User: The target is large ribosomal subunit protein eL19 from the TACK group.

Target sequence: MVNVKNKRRLIARYLGVGIDRVWIDPEAVDEVMDIDTREDVMILIRRGIVKVKNISGQQHRIRKRKRGPGSRKGPKTSRMSKKELWMQRVRAQRKFLRYLRDKGLLTRKQYRLLYRRVKGGMFRSKAHLLDYIKETIWR

Starting binder: DKLEKFRAKLSIMYAQFLDTRLVFKMFKEMDKAYDKLKREAKEKGLSEEEGEEILEERFEKIFKKFLELYKKLKQ

In silico complex, binder last:
Amino acid sequence: MVNVKNKRRLIARYLGVGIDRVWIDPEAVDEVMDIDTREDVMILIRRGIVKVKNISGQQHRIRKRKRGPGSRKGPKTSRMSKKELWMQRVRAQRKFLRYLRDKGLLTRKQYRLLYRRVKGGMFRSKAHLLDYIKETIWR
Amino acid sequence: DKLEKFRAKLSIMYAQFLDTRLVFKMFKEMDKAYDKLKREAKEKGLSEEEGEEILEERFEKIFKKFLELYKKLKQ
């Protein structure tokens, strides 16, 4: 445990990233302790023992050190991007399709077809998807 | 196996007569009723015909419940 910090620094140096972005699997620490070369680091990454955290995981926290009172915008968390809203719709619709497949209400072929069409944006909502299924597949 | 196919057929049939917004909720209740019936059928040794008859009765009751809810939403 004591030497893991040194290996974390070594890994960060070889990868050219900040130390805080290096993730090490706690169950495989012994393998991390044996590394000496850059190739060893790459092997650990390939195995999934060492990962680099995404830079978007940096919070992009606004320190607001020199902001004037009138430069603030509303909270970011009150708005979702159009892409994030679209992805939420796709995920919800696909979860519904998995439910129908698992309950025997759709065949495997029907499930695959609808799965692709959901990503293609064919359906506005779960209700719209179900209306389509009622009129085209079940009837 | 026959019972499961019968369950699916009934679920699809009732879904055709109910407002789409309520169908998912109806399916969830039908799932619970079916799971309970499967346990009862195993414990009591019900025949397939007995199981189908009971399932039909329970699904009809569930459907009528949701049909009544739809009437309230319509006002």
């Amino acid at each position: 445990m004591v030497n893991v910090k040194n290996k974390r620094r070594l890994i960060a140096r070889y990868l050219g990233v900040g130390i805080d972005r290096v993730w090490i699997d706690p169950e495989a620490v012994d393998e991390v302790m044996d590394i000496d070369t850059r190739e060893d680091v790459m092997i650990l990454i390939r195995r999934g023992i060492v990962k680099v955290k995404n830079i978007s995981g940096q919070q992009h926290r606004i320190r607001k050190r020199k902001r004037g009172p009138g430069s603030r915008k509303g909270p970011k968390t009150s708005r979702m991007s159009k892409k994030e809203l679209w992805m939420q719709r796709v995920r919800a619709q696909r979860k519904f399709l998995r439910y129908l497949r698992d309950k025997g209400l759709l065949t495997r072929k029907q499930y695959r077809l609808l799965y692709r069409r959901v990503k293609g944006g064919m359906f506005r909502s779960k209700a719209h998807l179900l209306d389509y299924i009622k009129e085209t597949i079940w009837r | 196996d026959k019972l499961e196919k019968f369950r699916a057929k009934l679920s699809i049939m009732y879904a055709q007569f109910l407002d789409t917004r309520l169908v998912f909720k109806m399916f969830k209740e039908m799932d619970k009723a079916y799971d309970k019936l499967k346990r009862e059928a195993k414990e009591k040794g019900l025949s397939e015909e007995e199981g189908e008859e009971i399932l039909e009765e329970r699904f009809e009751k569930i459907f009528k419940k949701f049909l009544e809810l739809y009437k309230k939403l319509k006002q």

All structures and binding outcomes here are predictions from a modeled interface, not measurements. What happens when binder Glu52 goes to Ala?

Advisor: Predicted affinity is about the same, so the parent sequence stays. Although the pose shifts, neither residue at this helix 3 position makes a lasting target contact.

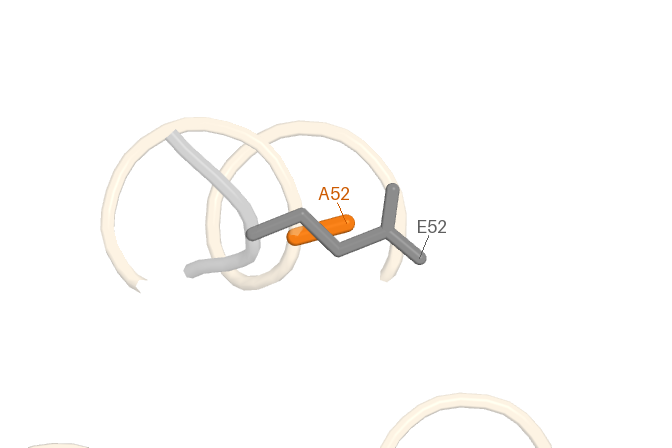
Glu52 to Ala, with no target residue close enough to draw; close-ups show old side chains gray, new ones orange and target residues blue. These views use one predicted model apiece and draw its polar contacts as dashes; the description keeps to bonds found in a majority of the models.

User: What about Arg7 to Glu with Ala15 to Asp?

Advisor: Predicted affinity decreases sharply, and the candidate is dropped. In helix 1, Arg7 hydrogen-bonds to the backbone of target Lys103, while Ala15 rests against target Trp138 and bonds through its backbone to target Lys134. The candidate cannot be placed reliably. Losing arginine's hydrogen bond or burying a charge could each be responsible.

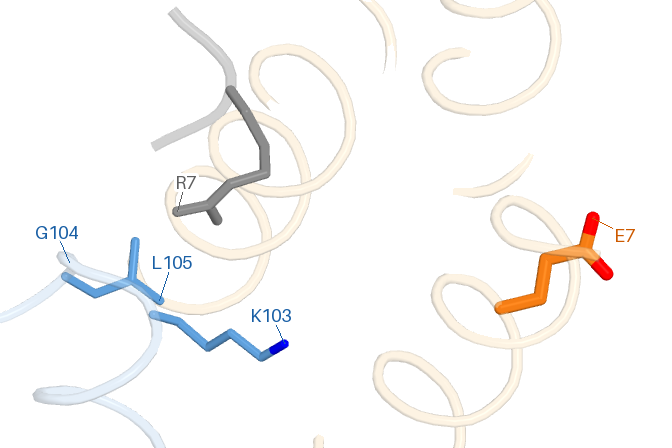
Arg7 to Glu, overlaid on the parent pose near target Lys103, Gly104 and Leu105.

User: And Ile12 to Lys?

Advisor: This is a far poorer predicted binder and is not kept. Ile12, in helix 1, lies against target Leu105 and Trp138, and with lysine no dependable pose emerges. In this sequence, a charge may be hard to accommodate at that hydrophobic patch.

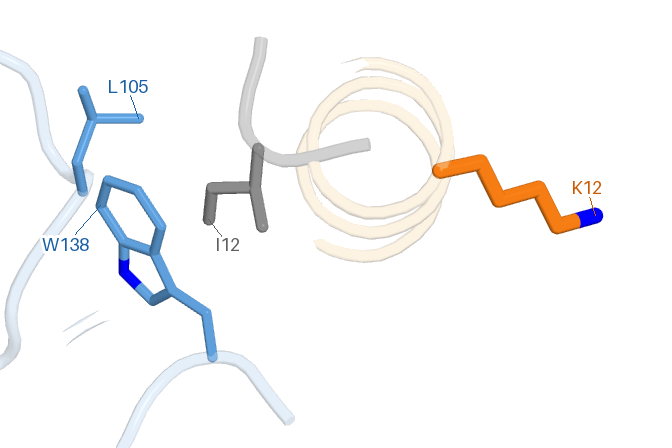
Ile12 to Lys, overlaid on the parent pose beside target Leu105 and Trp138.

User: What if Ile12 to Lys comes with Asp19 to Pro?

Advisor: Predicted affinity increases, making this the parent sequence. In a shifted pose, Lys12 meets target Leu105 and Trp138, presumably through its hydrocarbon stem. Binder Arg7 gains packing against target Lys103, and binder Phe24 trades target Tyr99 for Lys126 and Ala127. Binder Thr20 loses its hydrogen bond to target Lys134, and binder Phe27 leaves target Leu100.

Neither Asp19 nor Pro19 holds a target contact, yet proline is the only difference from the previous candidate. It may stiffen the loop leading into helix 2.

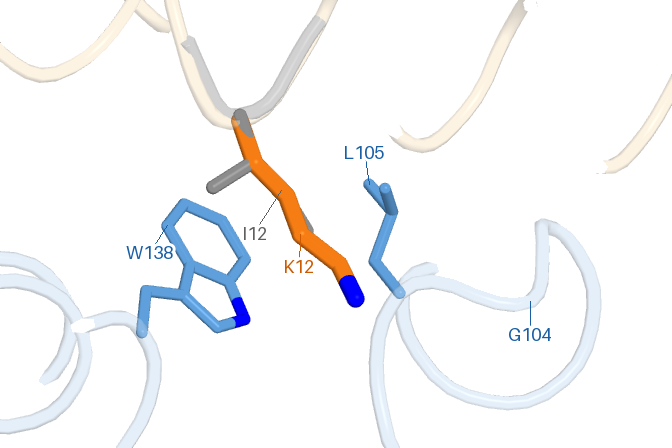
Ile12 to Lys near target Gly104, Leu105 and Trp138, with the old binder overlaid on the new pose.

User: How does Phe24 to Tyr fare?

Advisor: It is predicted to weaken binding greatly, so Phe24 stays. This helix 2 ring nestles among target Phe96, Lys126, Ala127 and Leu130, whereas tyrosine keeps only Phe96 as the pose moves. The added hydroxyl probably fits this largely nonpolar site poorly.

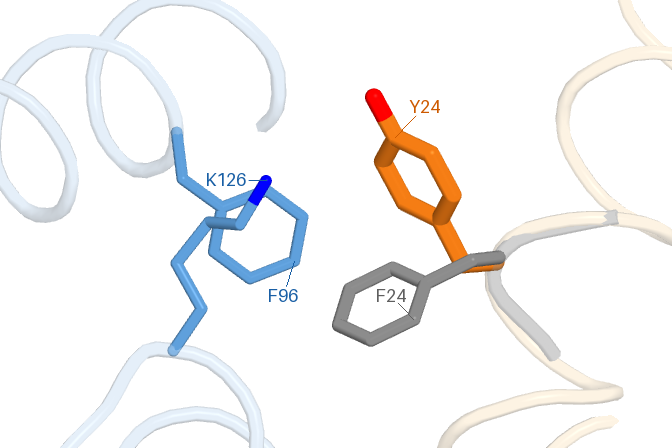
Phe24 to Tyr, overlaid in the new pose beside target Phe96 and Lys126.

User: What about changing Lys12 back to Ile?

Advisor: Predicted affinity is essentially unchanged, and Lys12 remains. The pose shifts, but both residues contact target Leu105 and Trp138. With Pro19 present either serves, which points to proline as the source of the earlier gain.

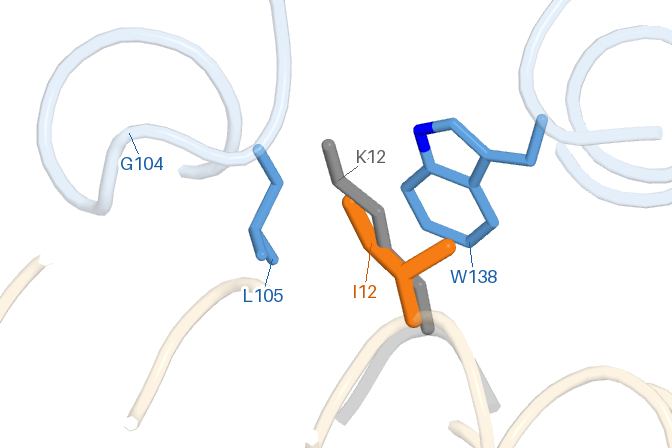
Lys12 to Ile near target Gly104, Leu105 and Trp138.

User: And Leu22 to Asp?

Advisor: Predicted affinity is much lower, so Leu22 is retained. It has no persistent target contact and the candidate has no reliable pose, leaving the result unexplained by contacts. Aspartate might destabilize helix 2 or repel nearby target acids.

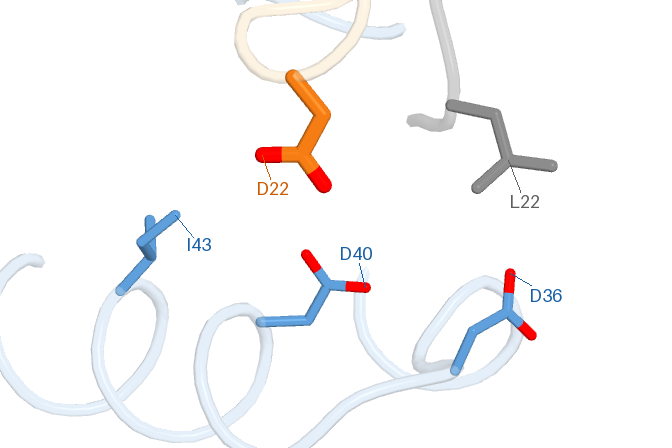
Leu22 to Asp, overlaid on the parent pose near target Asp36, Asp40 and Ile43.

User: What does Gln16 to Trp do?

Advisor: It gives a poorer predicted binder, which is set aside. Gln16, in helix 1, hydrogen-bonds to the backbone of target Lys134, while tryptophan only grazes that residue. Either the lost bond or the added bulk could matter.

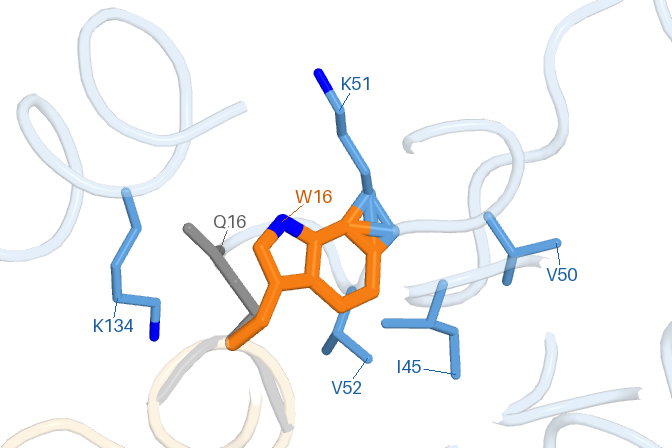
Gln16 to Trp, overlaid in the new pose near target Ile45, Val50, Lys51, Val52 and Lys134.

User: How about Ser11 to Met with Leu69 to Ile?

Advisor: The pair is predicted to strengthen binding, and both mutations enter the parent sequence. In helix 1, Ser11 hardly reaches target Leu105, but the longer, nonpolar methionine packs against it. The pose shifts, and binder Asp31 forms a salt bridge with target Lys103. Position 69, in helix 3, has no stable target contact either way. Met11 is the likelier contributor, though neither mutation is tested alone.

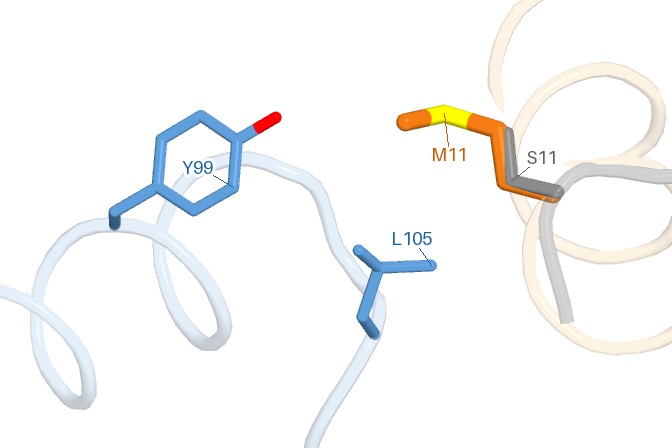
Ser11 to Met near target Tyr99 and Leu105.

User: And Asp31 to Thr?

Advisor: Predicted affinity decreases steeply, so Asp31 stays. From helix 2, it packs against and hydrogen-bonds to target Tyr99, besides pairing with target Lys103. Threonine preserves only the hydrogen bond, suggesting that the charge and packing matter.

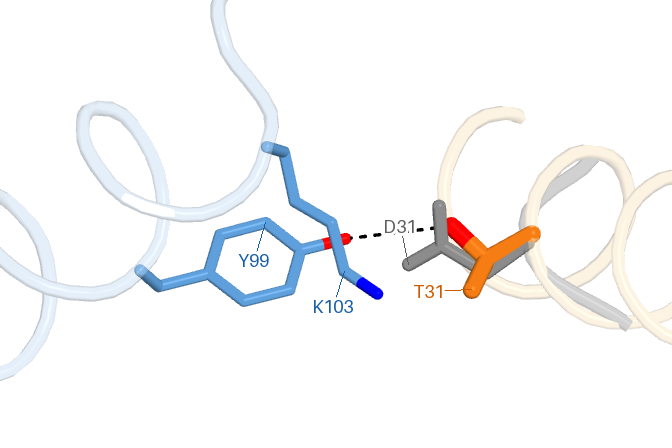
Asp31 to Thr, overlaid in the new pose beside target Tyr99 and Lys103.

User: What comes of Arg7 to Lys with Ala15 to Leu?

Advisor: The candidate is a much poorer predicted binder and is discarded. Arg7 engages target Lys103, and Ala15 sits against target Trp138 while bonding to Lys134, but the mutant yields no trustworthy pose. Leucine may be too bulky, or lysine may not reproduce arginine's bonding; their effects cannot be separated.

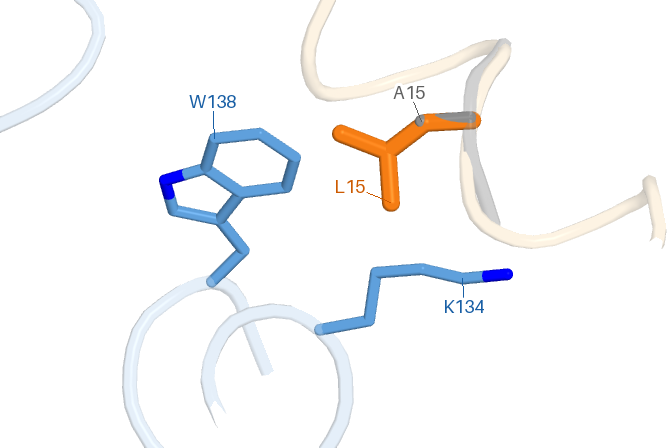
Ala15 to Leu, overlaid on the parent pose beside target Lys134 and Trp138.

User: What about Thr20 to Ser?

Advisor: Predicted affinity is higher, and Ser20 joins the parent sequence. Early in helix 2, it retains threonine's packing against target Ala127 and Leu130 and its hydrogen bond to Asp131, and adds one to target Lys134. Binder Phe27 also gains contact with target Tyr99. Removing the methyl group may let the hydroxyl reach both polar partners.

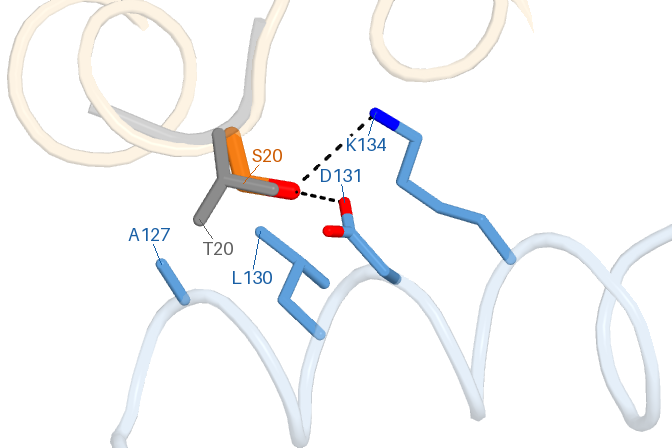
Thr20 to Ser, overlaid in the new pose near target Ala127, Leu130, Asp131 and Lys134.

User: And Ser20 to Thr with Phe24 to Met?

Advisor: Together they are predicted to weaken binding greatly, and neither is kept. The pose shifts, and Thr20 lacks the bond to target Lys134. Met24 holds target Ala127 but loses Phe96, Lys126 and Leu130. Beyond undoing the serine gain, the candidate probably suffers because a flexible chain replaces a broad ring.

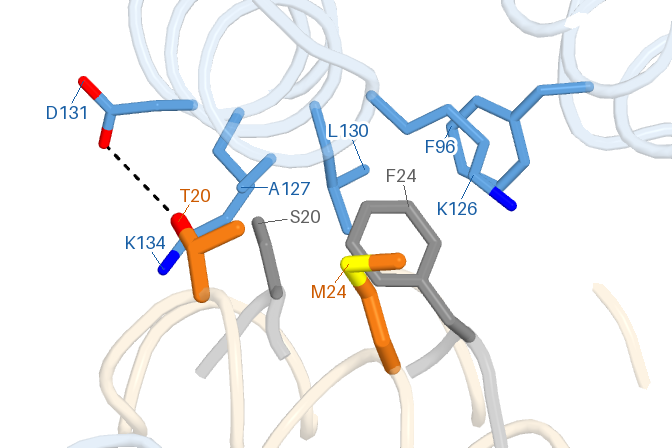
Ser20 to Thr and Phe24 to Met among target Phe96, Lys126, Ala127, Leu130, Asp131 and Lys134.

User: How does Lys12 to Ile with Phe24 to Asp compare?

Advisor: Predicted affinity is lower, so the parent sequence stands. Ile12 keeps the contacts with target Leu105 and Trp138, while Asp24 exchanges the ring's packing for a salt bridge to target Lys126. Binder Gln16 loses its hydrogen bond, but binder Met13 picks up target Ile45 and Arg46, and binder Lys71 meets target Gly16. The new contacts may partly offset the missing ring.

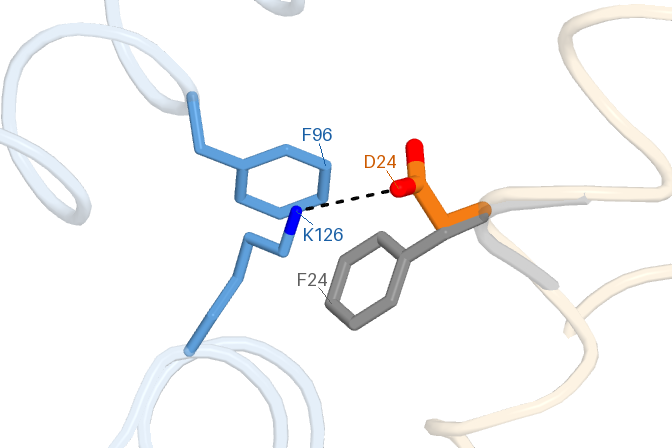
Phe24 to Asp, overlaid in the new pose beside target Phe96 and Lys126.

User: And Lys12 to Ile with Ser20 to Gly?

Advisor: This is a far poorer predicted binder and is not carried forward. Ile12 packs as before, but Gly20 merely brushes target Ala127, Leu130, Asp131 and Lys134. The pose moves, and binder Gln16 loses its bond. Since Ile12 alone makes little difference in an earlier candidate, glycine is the likelier cause: it lacks the hydroxyl and may loosen the helix.

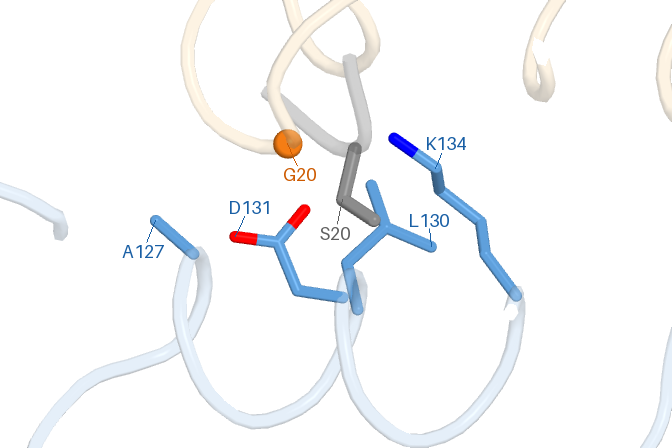
Ser20 to Gly near target Ala127, Leu130, Asp131 and Lys134.

User: What about Lys12 to Val with Gln16 to Ala?

Advisor: Predicted affinity holds roughly level, leaving the parent sequence in place. In a shifted pose, Val12 keeps target Trp138 but not Leu105, and Ala16 gives up the bond to target Lys134. Unless valine compensates, that bond seems dispensable, so bulk may better explain the Trp16 result.

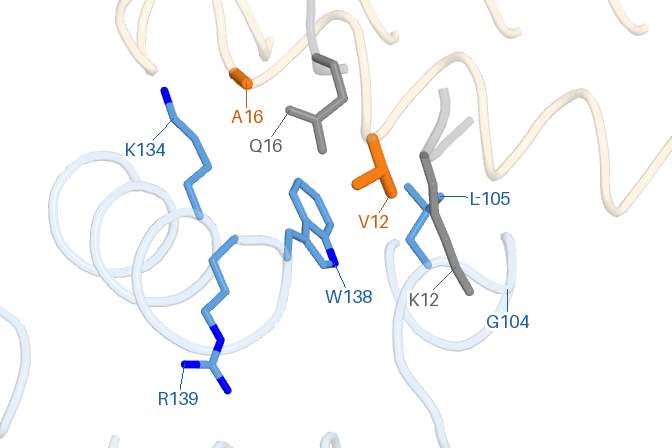
Lys12 to Val and Gln16 to Ala near target Leu105, Lys134 and Trp138.

User: Which design is best overall?

Advisor: It carries Ser11 to Met, Ile12 to Lys, Asp19 to Pro, Thr20 to Ser and Leu69 to Ile. It is a far better predicted binder than the start, with a confidently modeled interface.

Final sequence: DKLEKFRAKLMKMYAQFLPSRLVFKMFKEMDKAYDKLKREAKEKGLSEEEGEEILEERFEKIFKKFLEIYKKLKQ

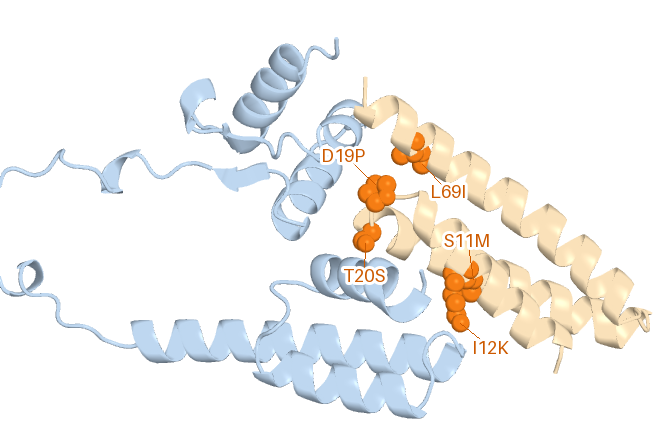
The final complex, with the target pale blue, the binder pale orange and side chains that differ from the start as orange spheres.

User: What does this target want from a binder?

Advisor: The predictions favor a nonpolar center edged by polar contacts. On binder helix 2, that means Phe24 against target Phe96, Lys126, Ala127 and Leu130, with the untested Val23 and Phe27 adding packing. Position 20 is best served by a small hydroxyl for target Asp131 and Lys134, and position 31 by an acid for target Tyr99 and Lys103.

On helix 1, they favor hydrocarbon at positions 11 and 12 over the target's Leu105 and Trp138 patch, arginine at 7 and a small residue at 15, although the evidence for 7, 11 and 15 comes only from paired mutations. Binder Pro19 and Leu22 are preferred despite lacking steady target contacts. The predictions argue against replacing Phe24, even with tyrosine, and against tryptophan at 16, glycine at 20, aspartate at 22 and threonine at 31.